# A nanobody at a basic site on glutathione S-transferase

An arginine in a loop of a bacterial glutathione S-transferase met four side chains of the starting nanobody, two through salt bridges and two through packing.

Target sequence: MTGHPVLYSFRRCPYAIRARMTLAYADVPVELREVLLKDKPPAMLALSQKGTVPVLALPDGRVIDESIDVMRWTLGHRDPNAWLTQGDYGDRDPLITENDGRFKTCLDKYKYADRHPEHPPHKYREEACSFLRELEWRLSEAPWLGGQQEGFADIAIFPFIRQFAGVDRAWFDESPYPHLRRWLDSLLDHPLFKAVMAKHPPWTPGQTPVIFPEDT

Starting nanobody: EVQLVESGGGLVQAGGFLRLSCELRGSTSDDYVVAWFRQAPGKEREFVAGMNDDGDPTEFVKGRFTISRDNAKSTVYLQMSSLKPEDTAIYFCARKDDDIDSYSYGAYHYWGRGTQVTVSS

Predicted complex (target, then binder):
């Protein structure tokens, strides 16, 4: 045991990405355990009935297994740019609920359209567009989803828009959402995002702990 | 510039085997998603199998086709078994430089010229 909180994470998972970006932003160290989704560690499954990443195990025995709650816990320790309260809504932006609900459902059907053959993939993409229009409108009025500065909603939502754009990048690049495209590009180039996408081998019991974020 | 060169196509009897190869010439990184697509006459290109930048496969023609990758040789393979006449198509290798899986041919930026696979009954 390193005395640090333990984070079970899958590198490409958008829920885990939002958690890792927040941990790196706040400079809150954890022991990072990369998970194979097809072979989830028994140690993780013993901690969380959900069995999904991210899972944050605290030294005092508490377990946080909702990605938004991992973000809030982290920012409770350190929040130098006031992400929790940034803009009109802070960490309570209703866009986050819609992202995690209806939009995520549409995104999964769009990504895995071979498993949802009742409609062609463009039908699922079109159903997602009401959310994209809402984001576009916000970003036409201000540079960030919550207002004039980067905040909680931007980090919570960005990993999901990244996935959406990547399903058909040619379509997304020609879409009628120029503010959304600019916003996404700026976050893709963000040093914070680049730092959290570093690859780590799947965790095995007994290995040397990986401490994240990496120190200099 | 990245170039994709397929090989290994040909004529095979039903129930037979083929191994297709795709060499990724000019690649400077192993951080890409690669996929095989196929196109039968008069049909759209259809996803066959893919492999992300972590080496995790996604296979649409389950149980008969297996994708693999040898980064030391910059080569991707499609092992095809139990071939059927309906597998007759031009097979294309495709690449995109990100980590987002996609079944859509419109998501891929680099394409090979294709290799013909013909399965006789």
């Amino acid at each position: 045991m390193t005395g640090h909180p333990v984070l079970y994470s899958f590198r490409r998972c958008p829920y885990a990405i939002r958690a890792r970006m927040t941990l790196a932003y706040a400079d809150v160290p954890v022991e990072l355990r990369e998970v194979l989704l097809k072979d989830k560690p028994p140690a993780m499954l013993a901690l969380s009935q959900k069995g999904t990443v991210p899972v944050l195990a605290l030294p005092d025995g508490r377990v946080i297994d909702e990605s938004i709650d991992v973000m809030r816990w982290t920012l409770g320790h350190r929040d130098p740019n006031a992400w929790l309260t940034q803009g009109d809504y802070g960490d309570r932006d209703p866009l986050i609920t819609e992202n995690d609900g209806r939009f995520k459902t549409c995104l999964d059907k769009y990504k895995y359209a071979d498993r949802h053959p009742e409609h062609p993939p463009h039908k699922y993409r079109e159903e997602a567009c009401s959310f994209l229009r809402e984001l576009e409108w916000r970003l036409s009025e201000a540079p960030w989803l919550g207002g004039q500065q980067e905040g909680f909603a931007d980090i919570a939502i960005f990993p999901f828009i990244r996935q959406f754009a990547g399903v058909d990048r040619a379509w997304f690049d020609e879409s009628p959402y120029p503010h959304l495209r600019r916003w996404l590009d700026s976050l893709l180039d963000h040093p914070l995002f680049k730092a959290v996408m570093a690859k780590h081998p799947p965790w095995t019991p007994g290995q040397t702990p990986v401490i994240f974020p990496e120190d200099t | 510039e990245v170039q994709l060169v397929e090989s290994g196509g040909g004529l095979v009897q039903a129930g037979g085997f083929l191994r297709l190869s795709c060499e990724l010439r000019g690649s400077t990184s192993d951080d890409y998603v690669v996929a095989w697509f196929r196109q039968a006459p008069g049909k759209e290109r259809e996803f066959v199998a893919g492999m992300n930048d972590d080496g995790d496969p996604t296979e649409f023609v389950k149980g008969r086709f297996t994708i693999s990758r040898d980064n030391a040789k910059s080569t991707v393979y499609l092992q095809m078994s139990s071939l059927k006449p309906e597998d007759t198509a031009i097979y294309f290798c495709a690449r995109k430089d990100d980590d987002i899986d996609s079944y859509s041919y419109g998501a891929y930026h680099y394409w090979g010229r294709g290799t013909q696979v013909t399965v006789s009954s």

That arginine was R12, and the target's R11, R162 and K199 added further positive charge to the site. Each variant was made from, and compared with, the best design at the time, called the template. All structures and binding outcomes described here were computed rather than measured.

## CDR2 and the basic loops

Engineered into the template, the D53->K substitution was predicted to loosen binding greatly. D53, in CDR2, had formed salt bridges with the target's R11 and K199, also packing against K199 and hydrogen-bonding to it through the backbone. The variant could not be placed reliably, but the reversed charge probably turned attraction into repulsion.

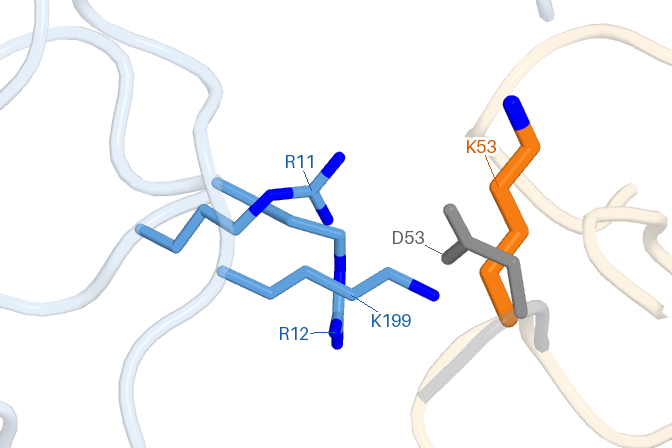
D53->K laid onto the template's pose near target R11, R12 and K199, with the old side chain gray, the new one orange and target residues blue. Each close-up shows one of several predicted models, with close polar atoms joined by dashes; the discussion ignores those that don't recur across predictions.

## CDR3 along the target's helices

The modelled interaction of the K96->A variant lost much strength against the template. K96 of CDR3 had donated a hydrogen bond to the backbone of target G166. Alanine has neither the reach nor a side-chain donor for this, although with no dependable pose the loss could not be assigned to that bond alone.

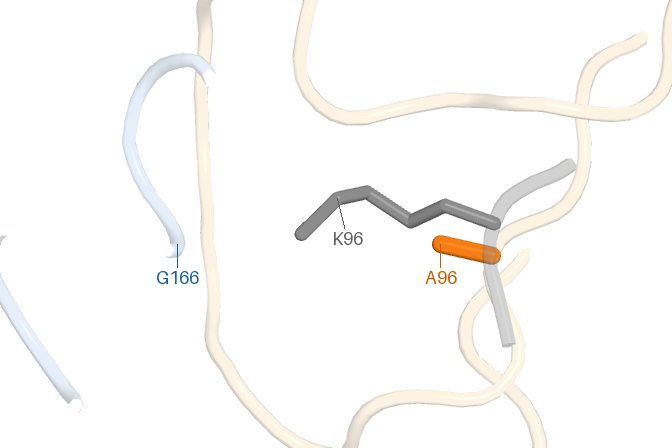
K96->A beside target G166.

The I100->Y variant was expected to show weaker binding than the template. I100 had rested against R162, Q163 and G166 on a target helix. Glycine leaves a shallow hollow in a helix surface, which may have suited isoleucine better than a large aromatic ring, but the variant's pose was uncertain.

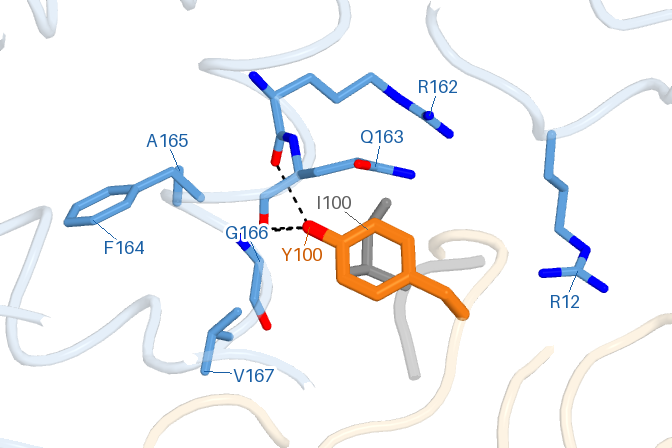
I100->Y with target R12 and the stretch from R162 to V167.

Our model estimated that I100->N diminished binding sharply. No trustworthy pose emerged. Asparagine is close to isoleucine in size but polar, which suggested that the contact with the target helix depended on nonpolar surface as well as fit.

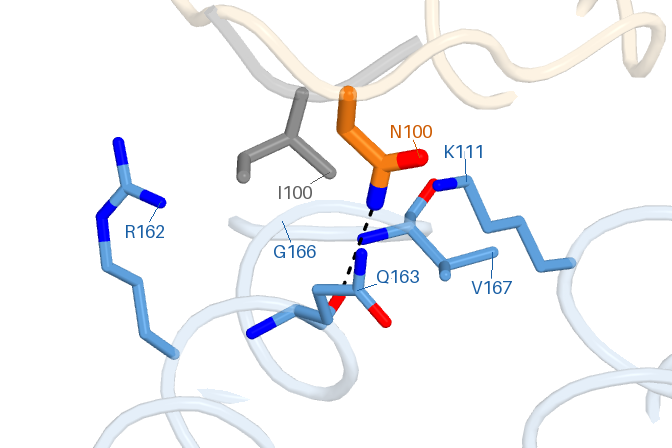
I100->N among target K111, R162, Q163, G166 and V167.

The S102->T substitution was predicted to leave the nanobody better able to bind. S102 had packed against target V167 and hydrogen-bonded to its backbone, whereas threonine made both kinds of contact with target K111. Threonine keeps the hydroxyl and adds a methyl group, which may have favored this new seating. The gain came despite the loss of the binder's D54 salt bridge to R11 and its K96 hydrogen bond to G166, so neither appeared indispensable. This variant became the template.

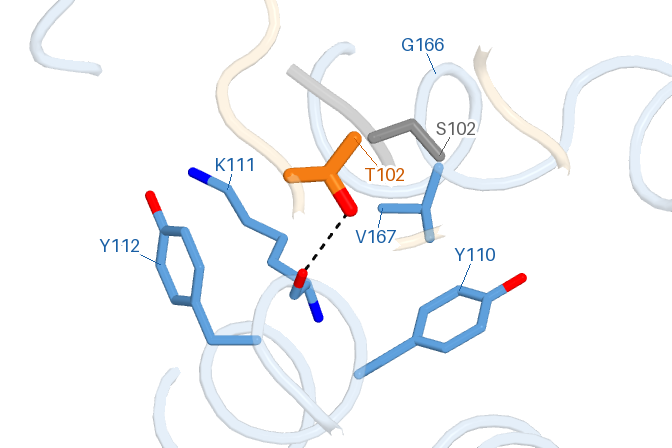
S102->T with target Y110, K111, Y112, G166 and V167.

## Around the target's R11 and R12

The D101->V variant was classified by prediction as strongly affinity-reducing. D101 of CDR3 had paired with target R12 and lain against target Y112. Valine cannot form a salt bridge, a plausible cause of the loss, though the complex could not be modelled with confidence.

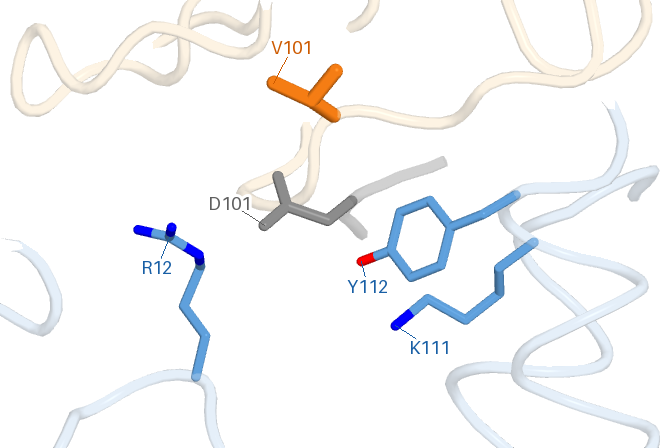
D101->V laid onto the template's pose, with target R12, K111 and Y112.

Introduced into the template, N52->D loosened the predicted binding. This CDR2 residue kept its packing against target R12 and added a salt bridge to it, but the binder's E59 lost its bridge to target R115. With several aspartates already around R12, one more may have added too little to offset that loss.

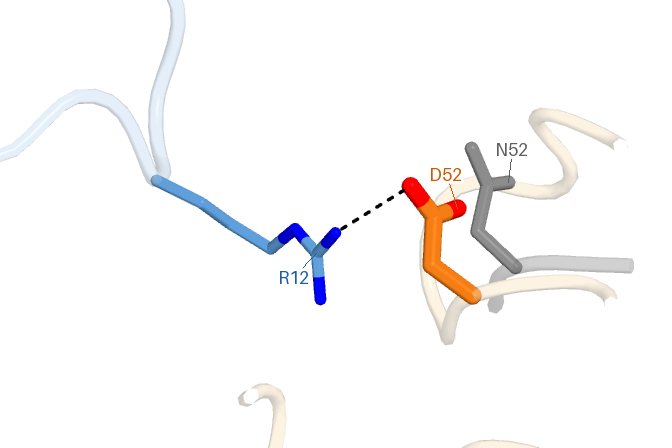
N52->D beside target R12.

The computed interaction of the D31->Y variant was weaker than the template's. D31, in CDR1, had formed a salt bridge with target K199. Tyrosine instead packed against the target's R11 and K199 and hydrogen-bonded to the backbone of M197. Elsewhere the binder gained a D30 backbone hydrogen bond to K199 and a D56 bridge to R12, while losing the bridges from D53 to R12 and from E59 to R115. The new contacts apparently did not repay the lost charge pairs.

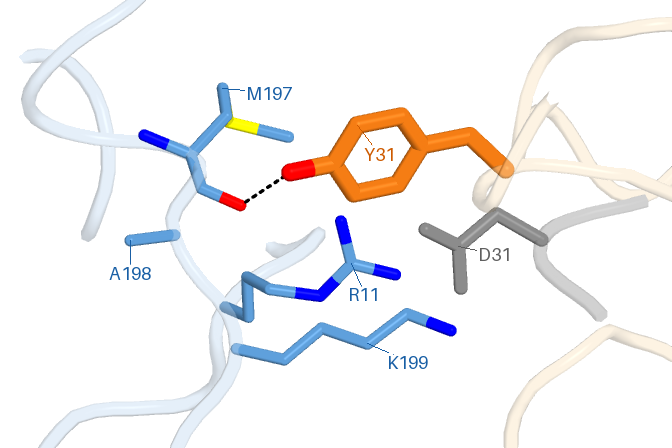
D31->Y with target R11, M197, A198 and K199, the template laid onto the variant's pose.

## CDR3 around the target's V167 and D168

The A107->M variant was expected to bind far more weakly than the template. A107 of CDR3 had sat against target V167, the two backbones joined by a hydrogen bond. So close an approach probably left little room for methionine, although no reliable pose was available to show it.

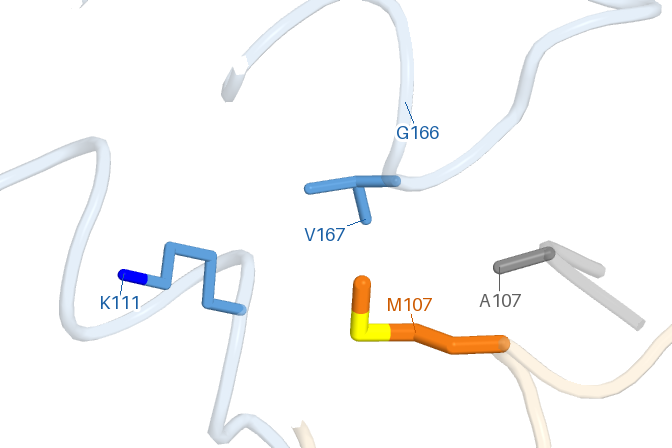
A107->M with target K111, G166 and V167.

Our model estimated that S104->K greatly diminished binding. S104 had hydrogen-bonded to the backbone of target V167. Lysine gave up that bond and lay against V167 and the adjacent D168 without forming a salt bridge there. The binder's D101 gained a bridge to target K111, but the small hydroxyl seemed to have been worth more.

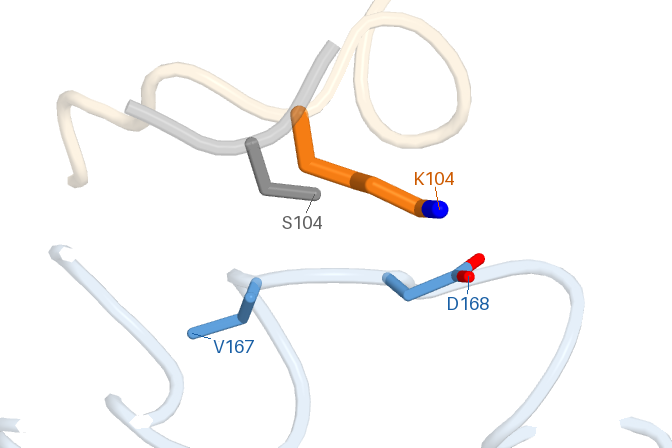
S104->K beside target V167 and D168.

The A107->Y substitution was predicted to leave the nanobody much less able to bind. Like methionine, tyrosine yielded no convincing pose, consistent with bulk disrupting the backbone pairing between A107 and target V167.

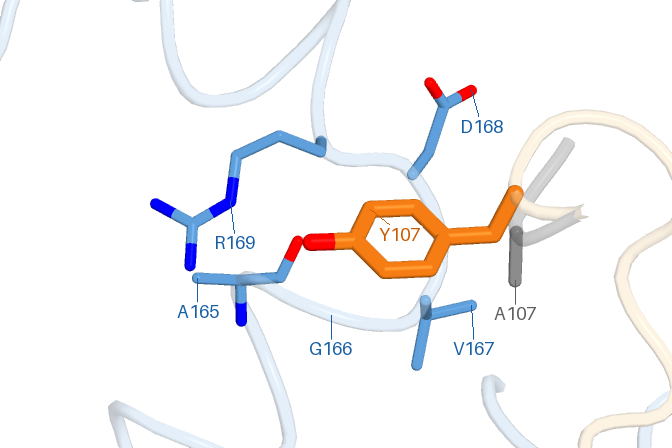
A107->Y laid onto the template's pose, with target residues A165 to R169.

The S104->E variant was computed to be affinity-reducing. Glutamate forfeited the hydrogen bond to target V167 and brought a negative charge close to target D168, while the binder's E59 lost its bridge to R115. Since long side chains of either charge fared poorly here, loss of the compact serine was a likelier common cause than repulsion.

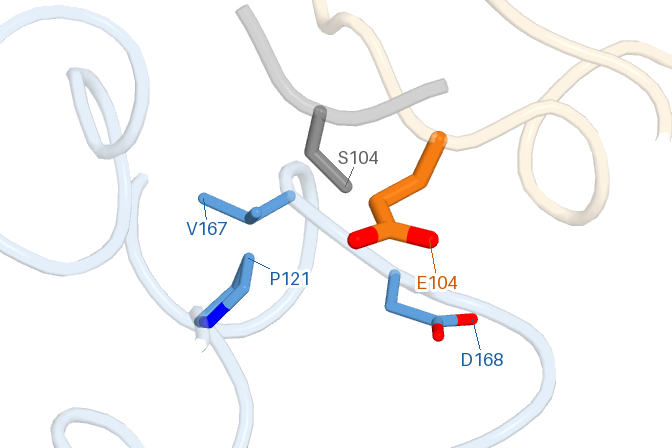
S104->E with target P121, V167 and D168.

Built into the template, I100->H was predicted to loosen binding severely. The variant's placement was unresolved, but a flat, polar ring presumably could not reproduce isoleucine's packing against target R162, Q163 and G166. Together with tyrosine and asparagine, it pointed to a preference for an aliphatic side chain.

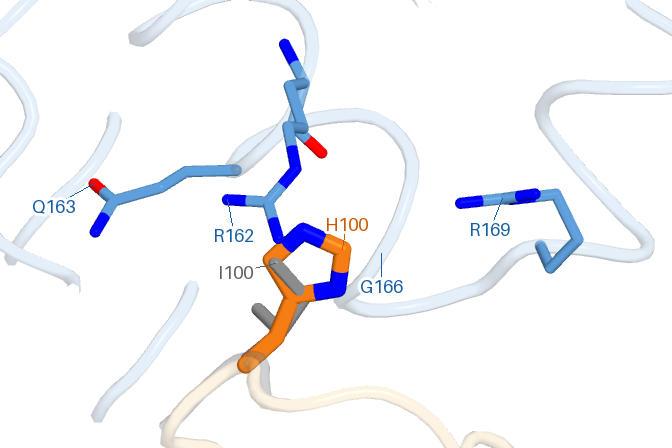
I100->H among target R162, Q163, G166 and R169.

The modelled interaction of the G106->R variant gained a great deal of strength over the template. G106 had only grazed the target's V167, D168 and R169. Arginine packed against D168 and formed a salt bridge with it, probably profiting from an acidic partner that glycine could not use. The binder's D101 also gained a hydrogen bond to Y112 and its S104 settled against V167, although its D53 lost a bridge to R12. This variant, carrying T102 and R106, became the template.

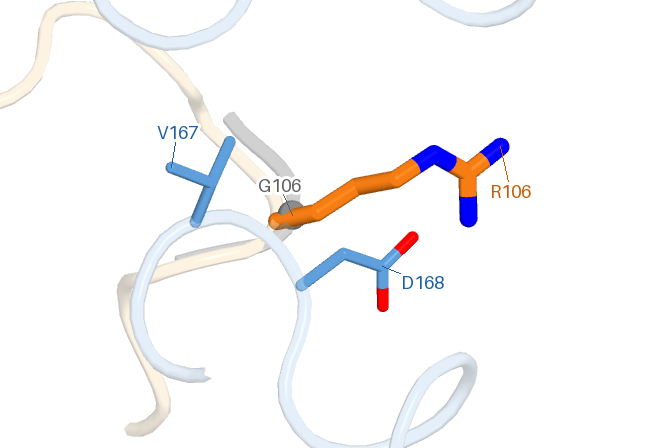
G106->R beside target V167 and D168.

The T102->I variant was expected to show much weaker binding than the template. Isoleucine still touched target K111 and reached V167 too, but lacked the hydroxyl that had bonded to the K111 backbone. The binder also lost D101's hydrogen bond and packing with Y112, and the backbone hydrogen bond from framework F47 to target D114. New contacts from its D53 to K199 and its D54 to R11 did not compensate. The hydroxyl shared by serine and threonine therefore seemed to matter more than extra nonpolar surface.

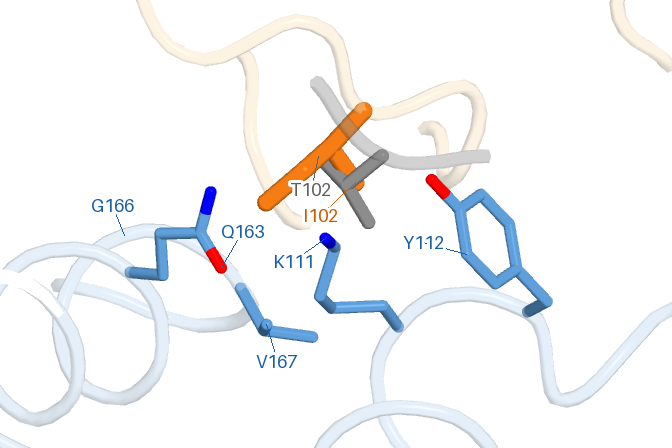
T102->I with target K111, Y112, Q163, G166 and V167.

Our model estimated that A107->M, made in the template containing R106, diminished binding greatly. Methionine lay against target V167 and D168, but the backbone pairing with V167 was gone and the nanobody shifted. The binder gained P57 packing against K38 and a D99 backbone hydrogen bond to R12, while losing the contacts from F47 to D114, D54 to R12 and I100 to R162. Bulk at this one position apparently disturbed much of the interface.

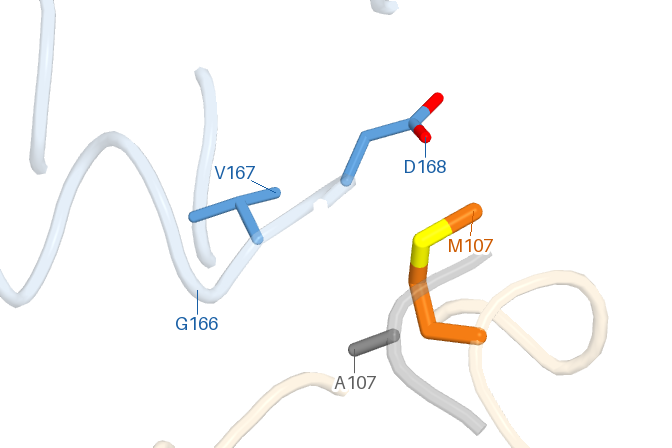
A107->M with target G166, V167 and D168.

## The interface as a whole

The best design combined S102->T and G106->R. Its interface was modelled with confidence, and it was predicted to bind far better than the starting nanobody.

Final nanobody: EVQLVESGGGLVQAGGFLRLSCELRGSTSDDYVVAWFRQAPGKEREFVAGMNDDGDPTEFVKGRFTISRDNAKSTVYLQMSSLKPEDTAIYFCARKDDDIDTYSYRAYHYWGRGTQVTVSS

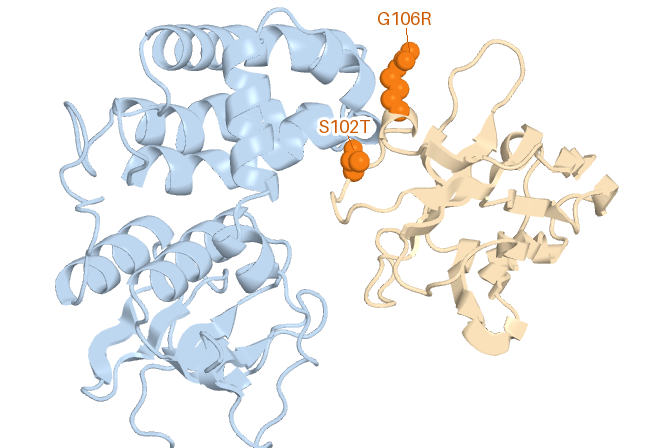
The whole final complex, with the target pale blue, the binder pale orange and the substituted T102 and R106 side chains as orange spheres.

The predictions favored a binder that met the target's basic residues with aspartates. In the final complex, binder D31 paired with K199, D53 with R11 and K199, D54 with R12, D56 with K38, and D99 with R11 and R162. The target's acidic D168 was best met by an arginine at binder position 106.

Elsewhere in CDR3, they favored keeping K96, an aliphatic I100 against the target helix, and D101 against target Y112, where the binder's Y103 also packed. Small hydroxyl side chains suited positions 102 and 104, bonding to the target backbone at K111 and V167 respectively, and alanine at 107 allowed the two backbones to pair.

They disfavored removing the negative charge at binder positions 31, 53 or 101, adding one at 52, placing polar or aromatic residues at 100, giving up the hydroxyls at 102 or 104, and enlarging 107.